The target is a protein from the fungus Pyricularia that contains a 4'-phosphopantetheinyl transferase domain. The site is a patch of beta strands and nearby loops, where hydrophobic side chains lie among charged ones, and the binder is a 124-residue nanobody.

Target sequence: MPGATAAAAMTLRRQFCFPLSLGTDICNIPRIRRILDGPQRDRFIRRVLLPEERGRVYNYLNTTPGQVSRTAVASDVELGRRKASEFLAGRFAAKEAVIKAHPHLRISFEDITIAPRQPDPKEAGNAAVNAGGGGSGGGPPVALIRHIEDGREVVQEALVSISHDADYSTAVCMGMTDGDGRN

Starting nanobody: QVQLQESGGGLVQTGGSLRLSCKASGRTSSLKTMAWSRQAPGKQREFVASILLKYGVTYYSGSVKGRFTVSRDNAKETVYLQMNDLKPEDSAVYYCAAAPEIYLVGDGLPGAYWGRGTQVTVSS

Backbone model:
Amino acid sequence: MPGATAAAAMTLRRQFCFPLSLGTDICNIPRIRRILDGPQRDRFIRRVLLPEERGRVYNYLNTTPGQVSRTAVASDVELGRRKASEFLAGRFAAKEAVIKAHPHLRISFEDITIAPRQPDPKEAGNAAVNAGGGGSGGGPPVALIRHIEDGREVVQEALVSISHDADYSTAVCMGMTDGDGRN
Amino acid sequence: QVQLQESGGGLVQTGGSLRLSCKASGRTSSLKTMAWSRQAPGKQREFVASILLKYGVTYYSGSVKGRFTVSRDNAKETVYLQMNDLKPEDSAVYYCAAAPEIYLVGDGLPGAYWGRGTQVTVSS
């Protein structure tokens, strides 16, 4: 009786009843490498990474914030720069994917922590350890997203997967849609 | 039905250290956040530090960052607050809090369980 279209036949047939949203991003690793080799290195690292994530990049680069590369170990320079570039490109892609998956939130990189899905047993006594991208701690990493809800600062979970191949890092984020929000 | 018991407070000189403990008991399996807050006489209670129990991720207020460290002992359902380089302005009653339903970063733990607090006094 209702002059309903197929869309108004509100059965489960064609409705995409999926309470999750997706975001994806791809990042060019050589572009990140050039930034790390240039004068904007430390500013870019601060923009993309939380303080607790930065140590890993500087360890790969064998330097400290504000210093030009101090090591004379030329044989390790290329490996370290490749690892740093891949890590940073992966985290950049992951955080961009998180933002894209949560258009209903006003978040930036500083609101996003990439953490292992479950802490590695050897990390159980060491709080605040963030594992690197992908696979550590028994599964894909998670994003912990800091934002304001009802006047309170809360953290929301989202799943993230990060992959690297040749010149690219890519990430996918799966998070809860705003329309399926918790009452 | 969660009970929180703080311990480790006391009197310490400026520059000194203390370690507070908070042991959770009862129905602790649903807890997502444990946190420390403090209240000095005549002031509002303020956030100090928190830890997301599933992930081990910690958050700190700006006034204590770099000096205080939160950690946990998974086997004993205990969270610690290591306080180094203590200053007179750190003097307060320190409260442990736990939240069963939400990952919280700062103040405002609705539905949270609170301990009775432990006094920390930092002398000049």

Residues are numbered sequentially along each chain, with no antibody numbering scheme. At the start, the nanobody's CDR2 covers target V142, L144 and V155, while CDR3 runs along the strand from target E153 to E157. Each variant is compared with the parent, the best design so far. All structures and binding effects here are computed, not measured.

The likely effect of G56S/V57F/Y103I is that predicted binding gets much weaker. In the parent, CDR2's G56 grazes target A128 and V57 rests on target L144, while CDR3's Y103 lies against target V155 and E157. The variant cannot be placed reliably, so whether the added bulk in CDR2 or the lost tyrosine matters more is unclear.

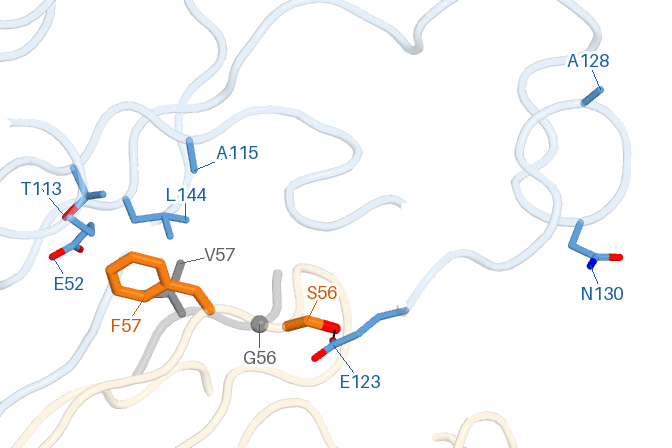
V57F and G56S near target L144 and A128, with old side chains in gray, new ones in orange and target residues in blue. Each close-up shows one of several predicted models, with close polar atoms joined by dashes; the text goes by what most predictions agree on, which may be fewer bonds.

As a result of Y55N/T58E/P110Q, predicted affinity decreases sharply. Binder Y55 spans target R117, V142 and L144 and hydrogen-bonds to E157, a reach asparagine probably cannot match. Binder T58 and P110, which touch target A128 and R152, change too, and no dependable pose emerges.

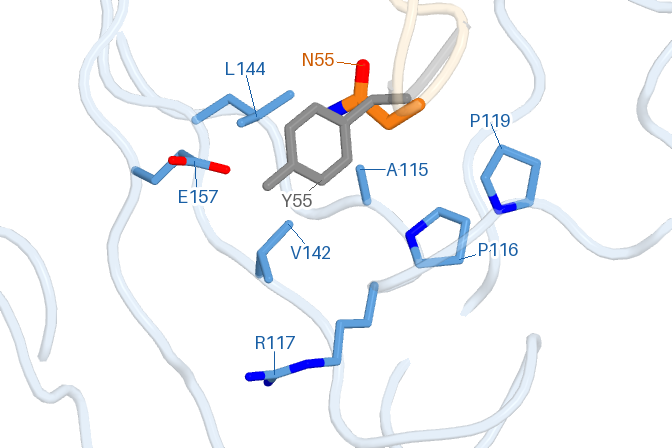
Y55N beside target V142, L144 and E157.

What happens to modelled binding with L52V/G56S/V105A is that it goes far down. Binder L52 sits on target V155, and binder V105 meets target R146 and E153. Trimming both may leave too little nonpolar contact, though the variant's position is too uncertain to check.

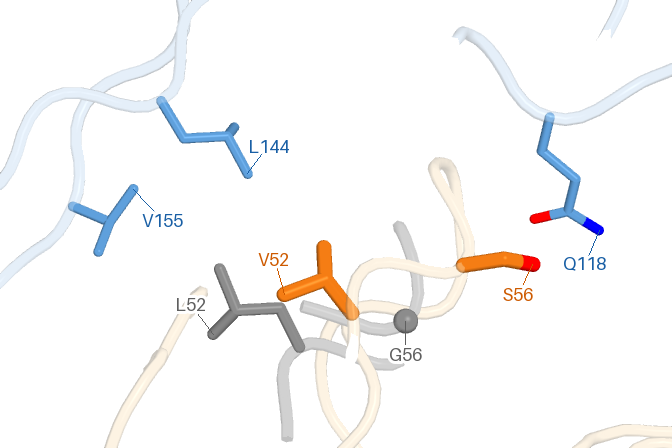
G56S and L52V near target Q118, L144 and V155.

The expected effect of G56S/V57G/Y103F is much weaker binding, with no trustworthy pose. Glycine removes the side chain that covers target L144, and phenylalanine removes Y103's hydroxyl. G56S has now appeared in several losses, but never alone, so it cannot be singled out.

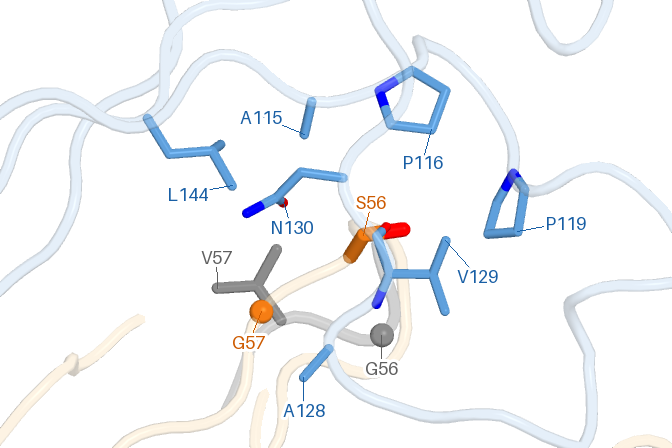
G56S and V57G near target A128 and L144.

As a result of I102L/Y103S/L104V, predicted affinity increases. The pose shifts, and CDR3 appears to slide by one residue. Binder I102 had no lasting contact, but L102 takes over Y103's role, hydrogen-bonding backbone to backbone with target V155 and lying against V155 and E157. S103 hydrogen-bonds to the backbone of target E153. Where L104 only grazed the strand, V104 pairs with E153's backbone and touches E153 and R146.

Valine favors an extended backbone, which may help this pairing, though the gain belongs to the substitutions together. This variant becomes the parent.

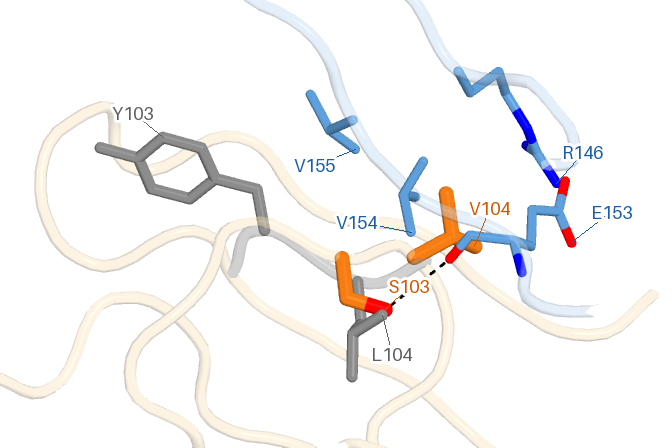
L104V and Y103S beside target R146, E153, V154 and V155.

With L52P/Y55W/Y59L, modelled binding goes down steeply. All are CDR2 contacts: L52 and Y59 meet target V155, Y59 also reaches R146, and Y55 hydrogen-bonds to E157. Proline may distort the loop and tryptophan cannot offer the same hydroxyl, but there is no reliable pose to inspect.

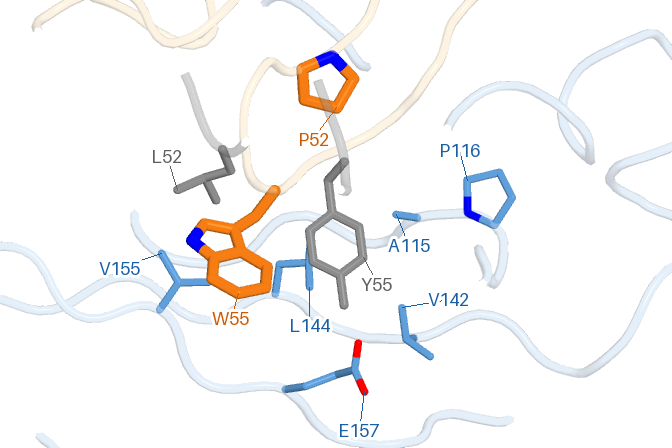
Y55W and L52P near target V142, L144, V155 and E157.

The predicted effect of E101Y/V104K/P110G is that binding gets far weaker. In CDR3, E101's salt bridge to target R152 disappears, as does P110's contact with that arginine. K104 gains a salt bridge to target E153 but brings its positive charge close to R146, which may offset the benefit.

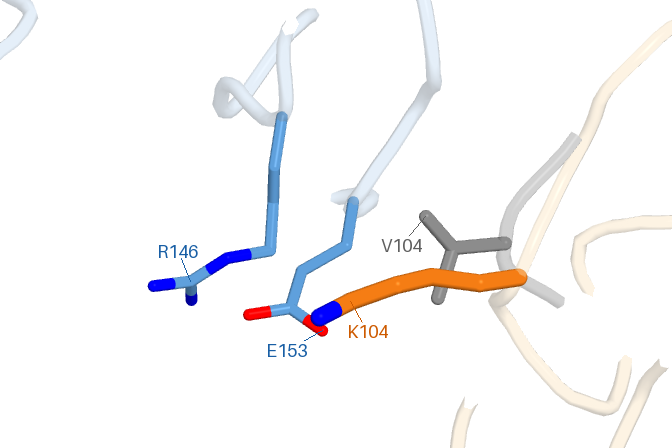
V104K beside target R146 and E153.

As a result of L102V/S103Y/G108P, computed affinity decreases greatly, and the binder's placement becomes uncertain. Valine shortens the side chain lying on target V155, and tyrosine returns to 103, where serine was bonding to E153's backbone. Proline also stiffens CDR3 near target R152. Any of these could upset the loop's alignment.

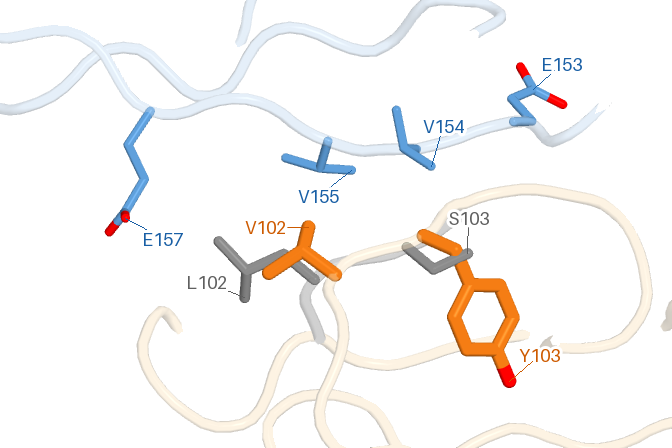
S103Y and L102V along target E153 to E157.

What happens to predicted binding with L102W/S103W/P110E is that it drops a long way. The tryptophans touch target V155 and V154, but the pose shifts and the hydrogen bonds from binder 102, 103 and the unchanged V104 are lost. Binder V105 picks up contact with target E153, while E110 only skims R152. The large rings seem to keep the backbones from pairing.

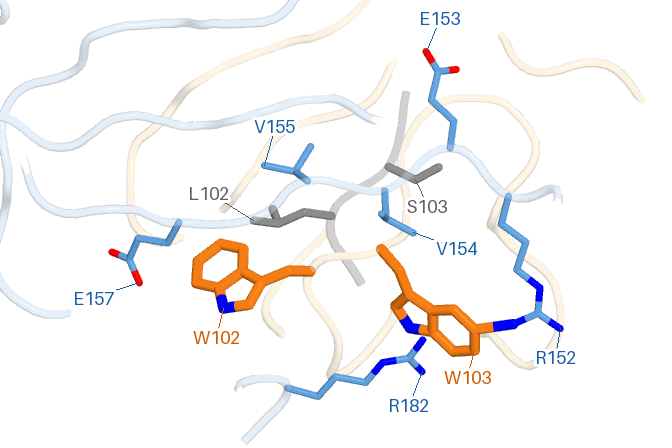
L102W and S103W near target E153, V154, V155 and E157.

The modelled effect of L52I/Y55F/V104M is much weaker binding. These substitutions look mild, yet phenylalanine lacks the hydroxyl for Y55's bond to target E157, and the others reshape side chains resting on target V155 and E153. Without a credible pose, the cause stays open.

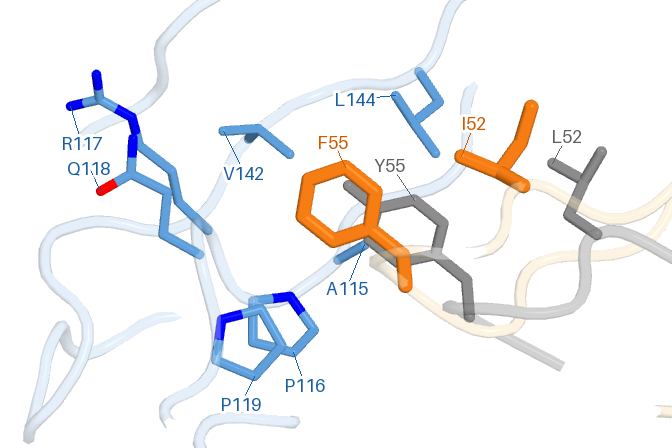
Y55F and L52I near target P116, V142 and L144.

Following Y55V/V57T/P110W, expected affinity decreases sharply, and no pose is convincing. Valine gives up Y55's ring and hydroxyl, while threonine adds polarity where V57 meets target T113 and L144. Both plausibly weaken CDR2's hydrophobic cover. Tryptophan also puts far more bulk beside target R152.

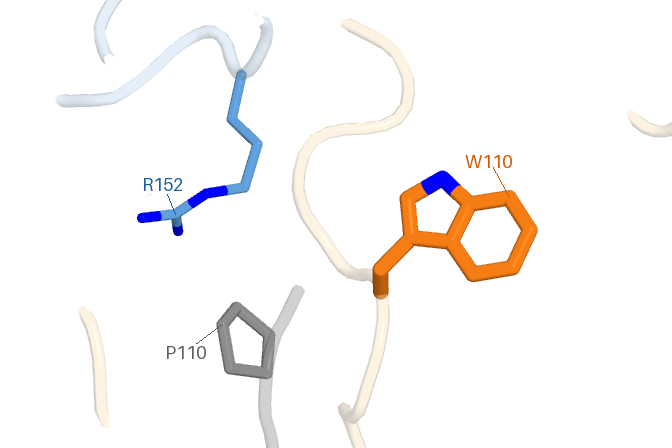
P110W beside target R152.

With K54E/V105F/G108P, predicted binding goes down. Binder K54 lay against target Q118, whereas E54 sits near E157 and probably repels it. F105 loses valine's faint contact with target E153, and P108 brushes R152 much as glycine did. The pose shifts, and the unchanged L102 and S103 lose their hydrogen bonds to the target strand.

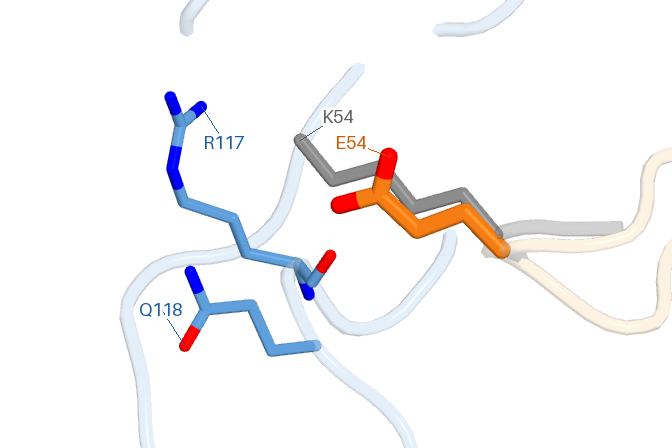
K54E near target R117 and Q118.

The computed effect of Y55R/E101Y/V104Y is that binding gets much weaker. Arginine could in principle pair with target E157, but may cover V142 and L144 less well than Y55. The variant also gives up the charge that pairs with target R152 and enlarges the side chain beside E153. Its pose is too doubtful to separate these effects.

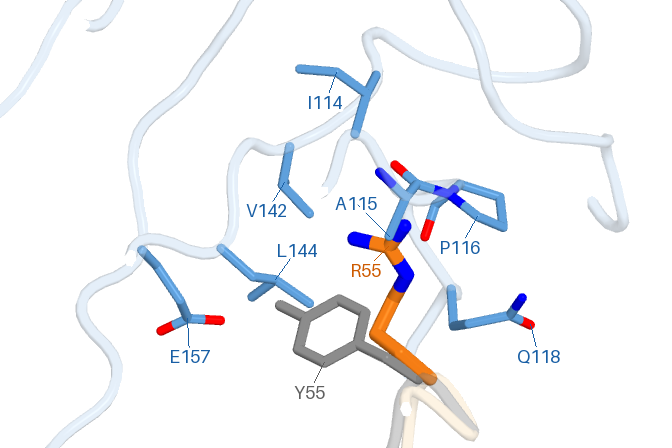
Y55R near target V142, L144 and E157.

As a result of Y59P/S103P/G108R, predicted affinity falls steeply, with no settled pose. Proline removes the Y59 ring that lies on target R146 and V155. At 103 it leaves neither a hydroxyl nor a backbone NH to offer E153. Binder R108 could also repel target R152.

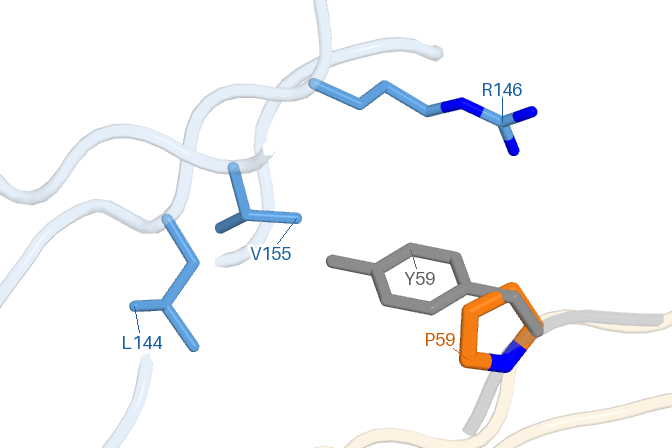
Y59P near target L144, R146 and V155.

What happens to modelled binding with Y55D/L102T/P110F is that it goes far down. Both Y55 and L102 touch target E157 and neighboring valines. Aspartate would bring a like charge to E157, threonine offers V155 less hydrophobic surface, and phenylalanine alters the contact with R152. These remain inferences, since the variant cannot be positioned with confidence.

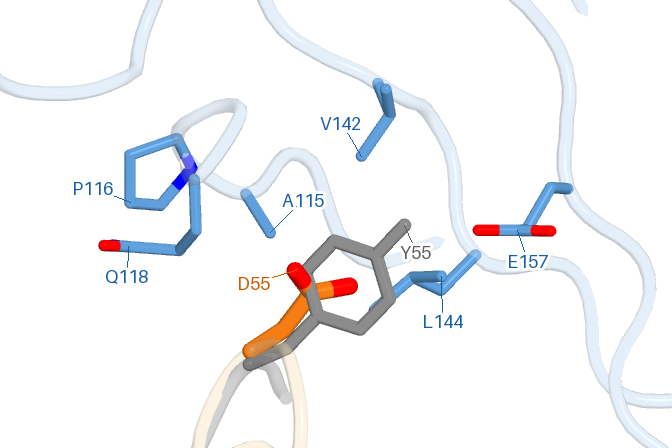
Y55D near target V142, L144 and E157.

The expected effect of L52N/V105L/P110D is far weaker binding, again without a reliable pose. Binder V105 makes only a glancing contact with target E153, and aspartate might suit R152. Placing polar asparagine against hydrophobic target V155 is a plausible cost, though it is not tested alone.

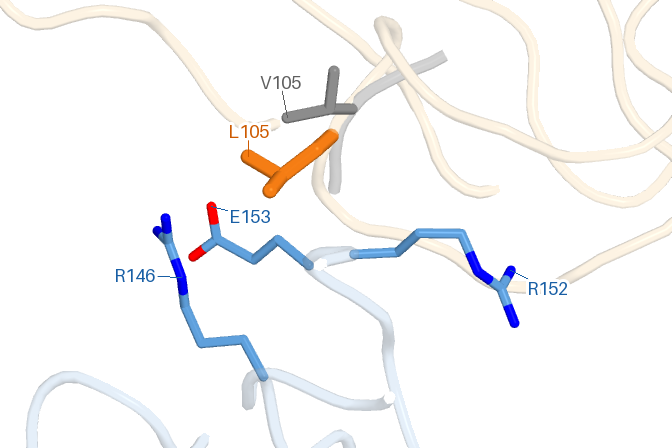
V105L near target R146, R152 and E153.

As a result of Y59F/L102M/V104R, computed affinity decreases greatly. F59 keeps contact with target V155 but loses R146. M102 retains the backbone bond to V155, yet no longer nestles against it, and neither does the unchanged L52. Like lysine earlier, R104 forms a salt bridge with target E153 while sitting close to the positive R146.

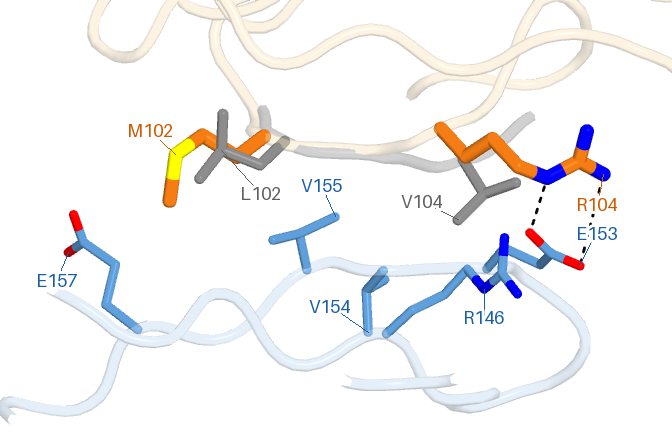
V104R and L102M near target R146, E153, V155 and E157.

What happens to predicted binding with E101R/G106S/D107Q is that it goes up. Binder 101 trades its salt bridge with target R152 for one with E149, and the long arginine side chain also lies against V154. Position 106 still makes no lasting contact, and Q107 just brushes R152.

The pose shifts so that binder V105 pairs with E153's backbone, while V104 leaves target R146 and P110 leaves R152. R101 is the most visible change, but the other CDR3 substitutions may help shape the loop. This variant is carried forward.

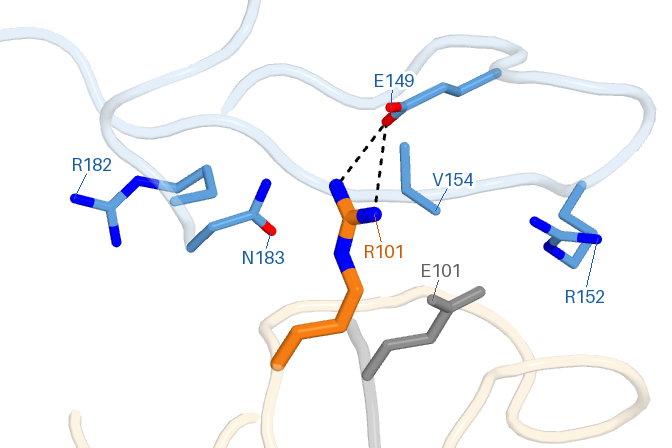
E101R near target E149, R152 and V154.

The best design overall combines I102L/Y103S/L104V with E101R/G106S/D107Q. It has a confidently modelled interface and is predicted to bind far better than the start.

Final nanobody: QVQLQESGGGLVQTGGSLRLSCKASGRTSSLKTMAWSRQAPGKQREFVASILLKYGVTYYSGSVKGRFTVSRDNAKETVYLQMNDLKPEDSAVYYCAAAPRLSVVSQGLPGAYWGRGTQVTVSS

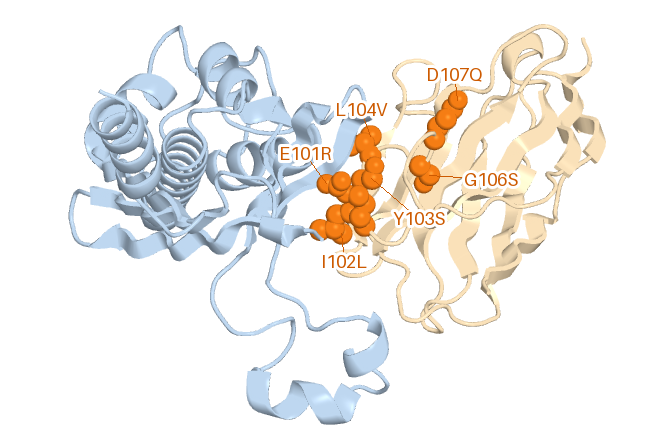
The final complex, with the target in pale blue, the nanobody in pale orange and side chains that differ from the start as orange spheres.

The predictions favor a binder that covers this target's hydrophobic patch and pairs with its exposed strand. In CDR2, that means aliphatic L52 and V57 over target L144, with L52 also on V155, and tyrosines at 55 and 59. Y55 covers target V142 and L144 while hydrogen-bonding to E157, and Y59 meets R146 and V155.

In CDR3, they favor leucine at 102 against target V155, a small polar serine at 103, and compact valines at 104 and 105, all hydrogen-bonding to the backbone of V155 or E153. Arginine at 101 suits target E149 and V154, while binder L109 rests on R152.

The predictions disfavor replacing Y55, putting bulky rings or proline in the pairing segment, adding acidic side chains near target E157, and placing a positive charge at 104 beside R146. Because substitutions always came in groups, these preferences are better supported as combinations than as rules for single positions.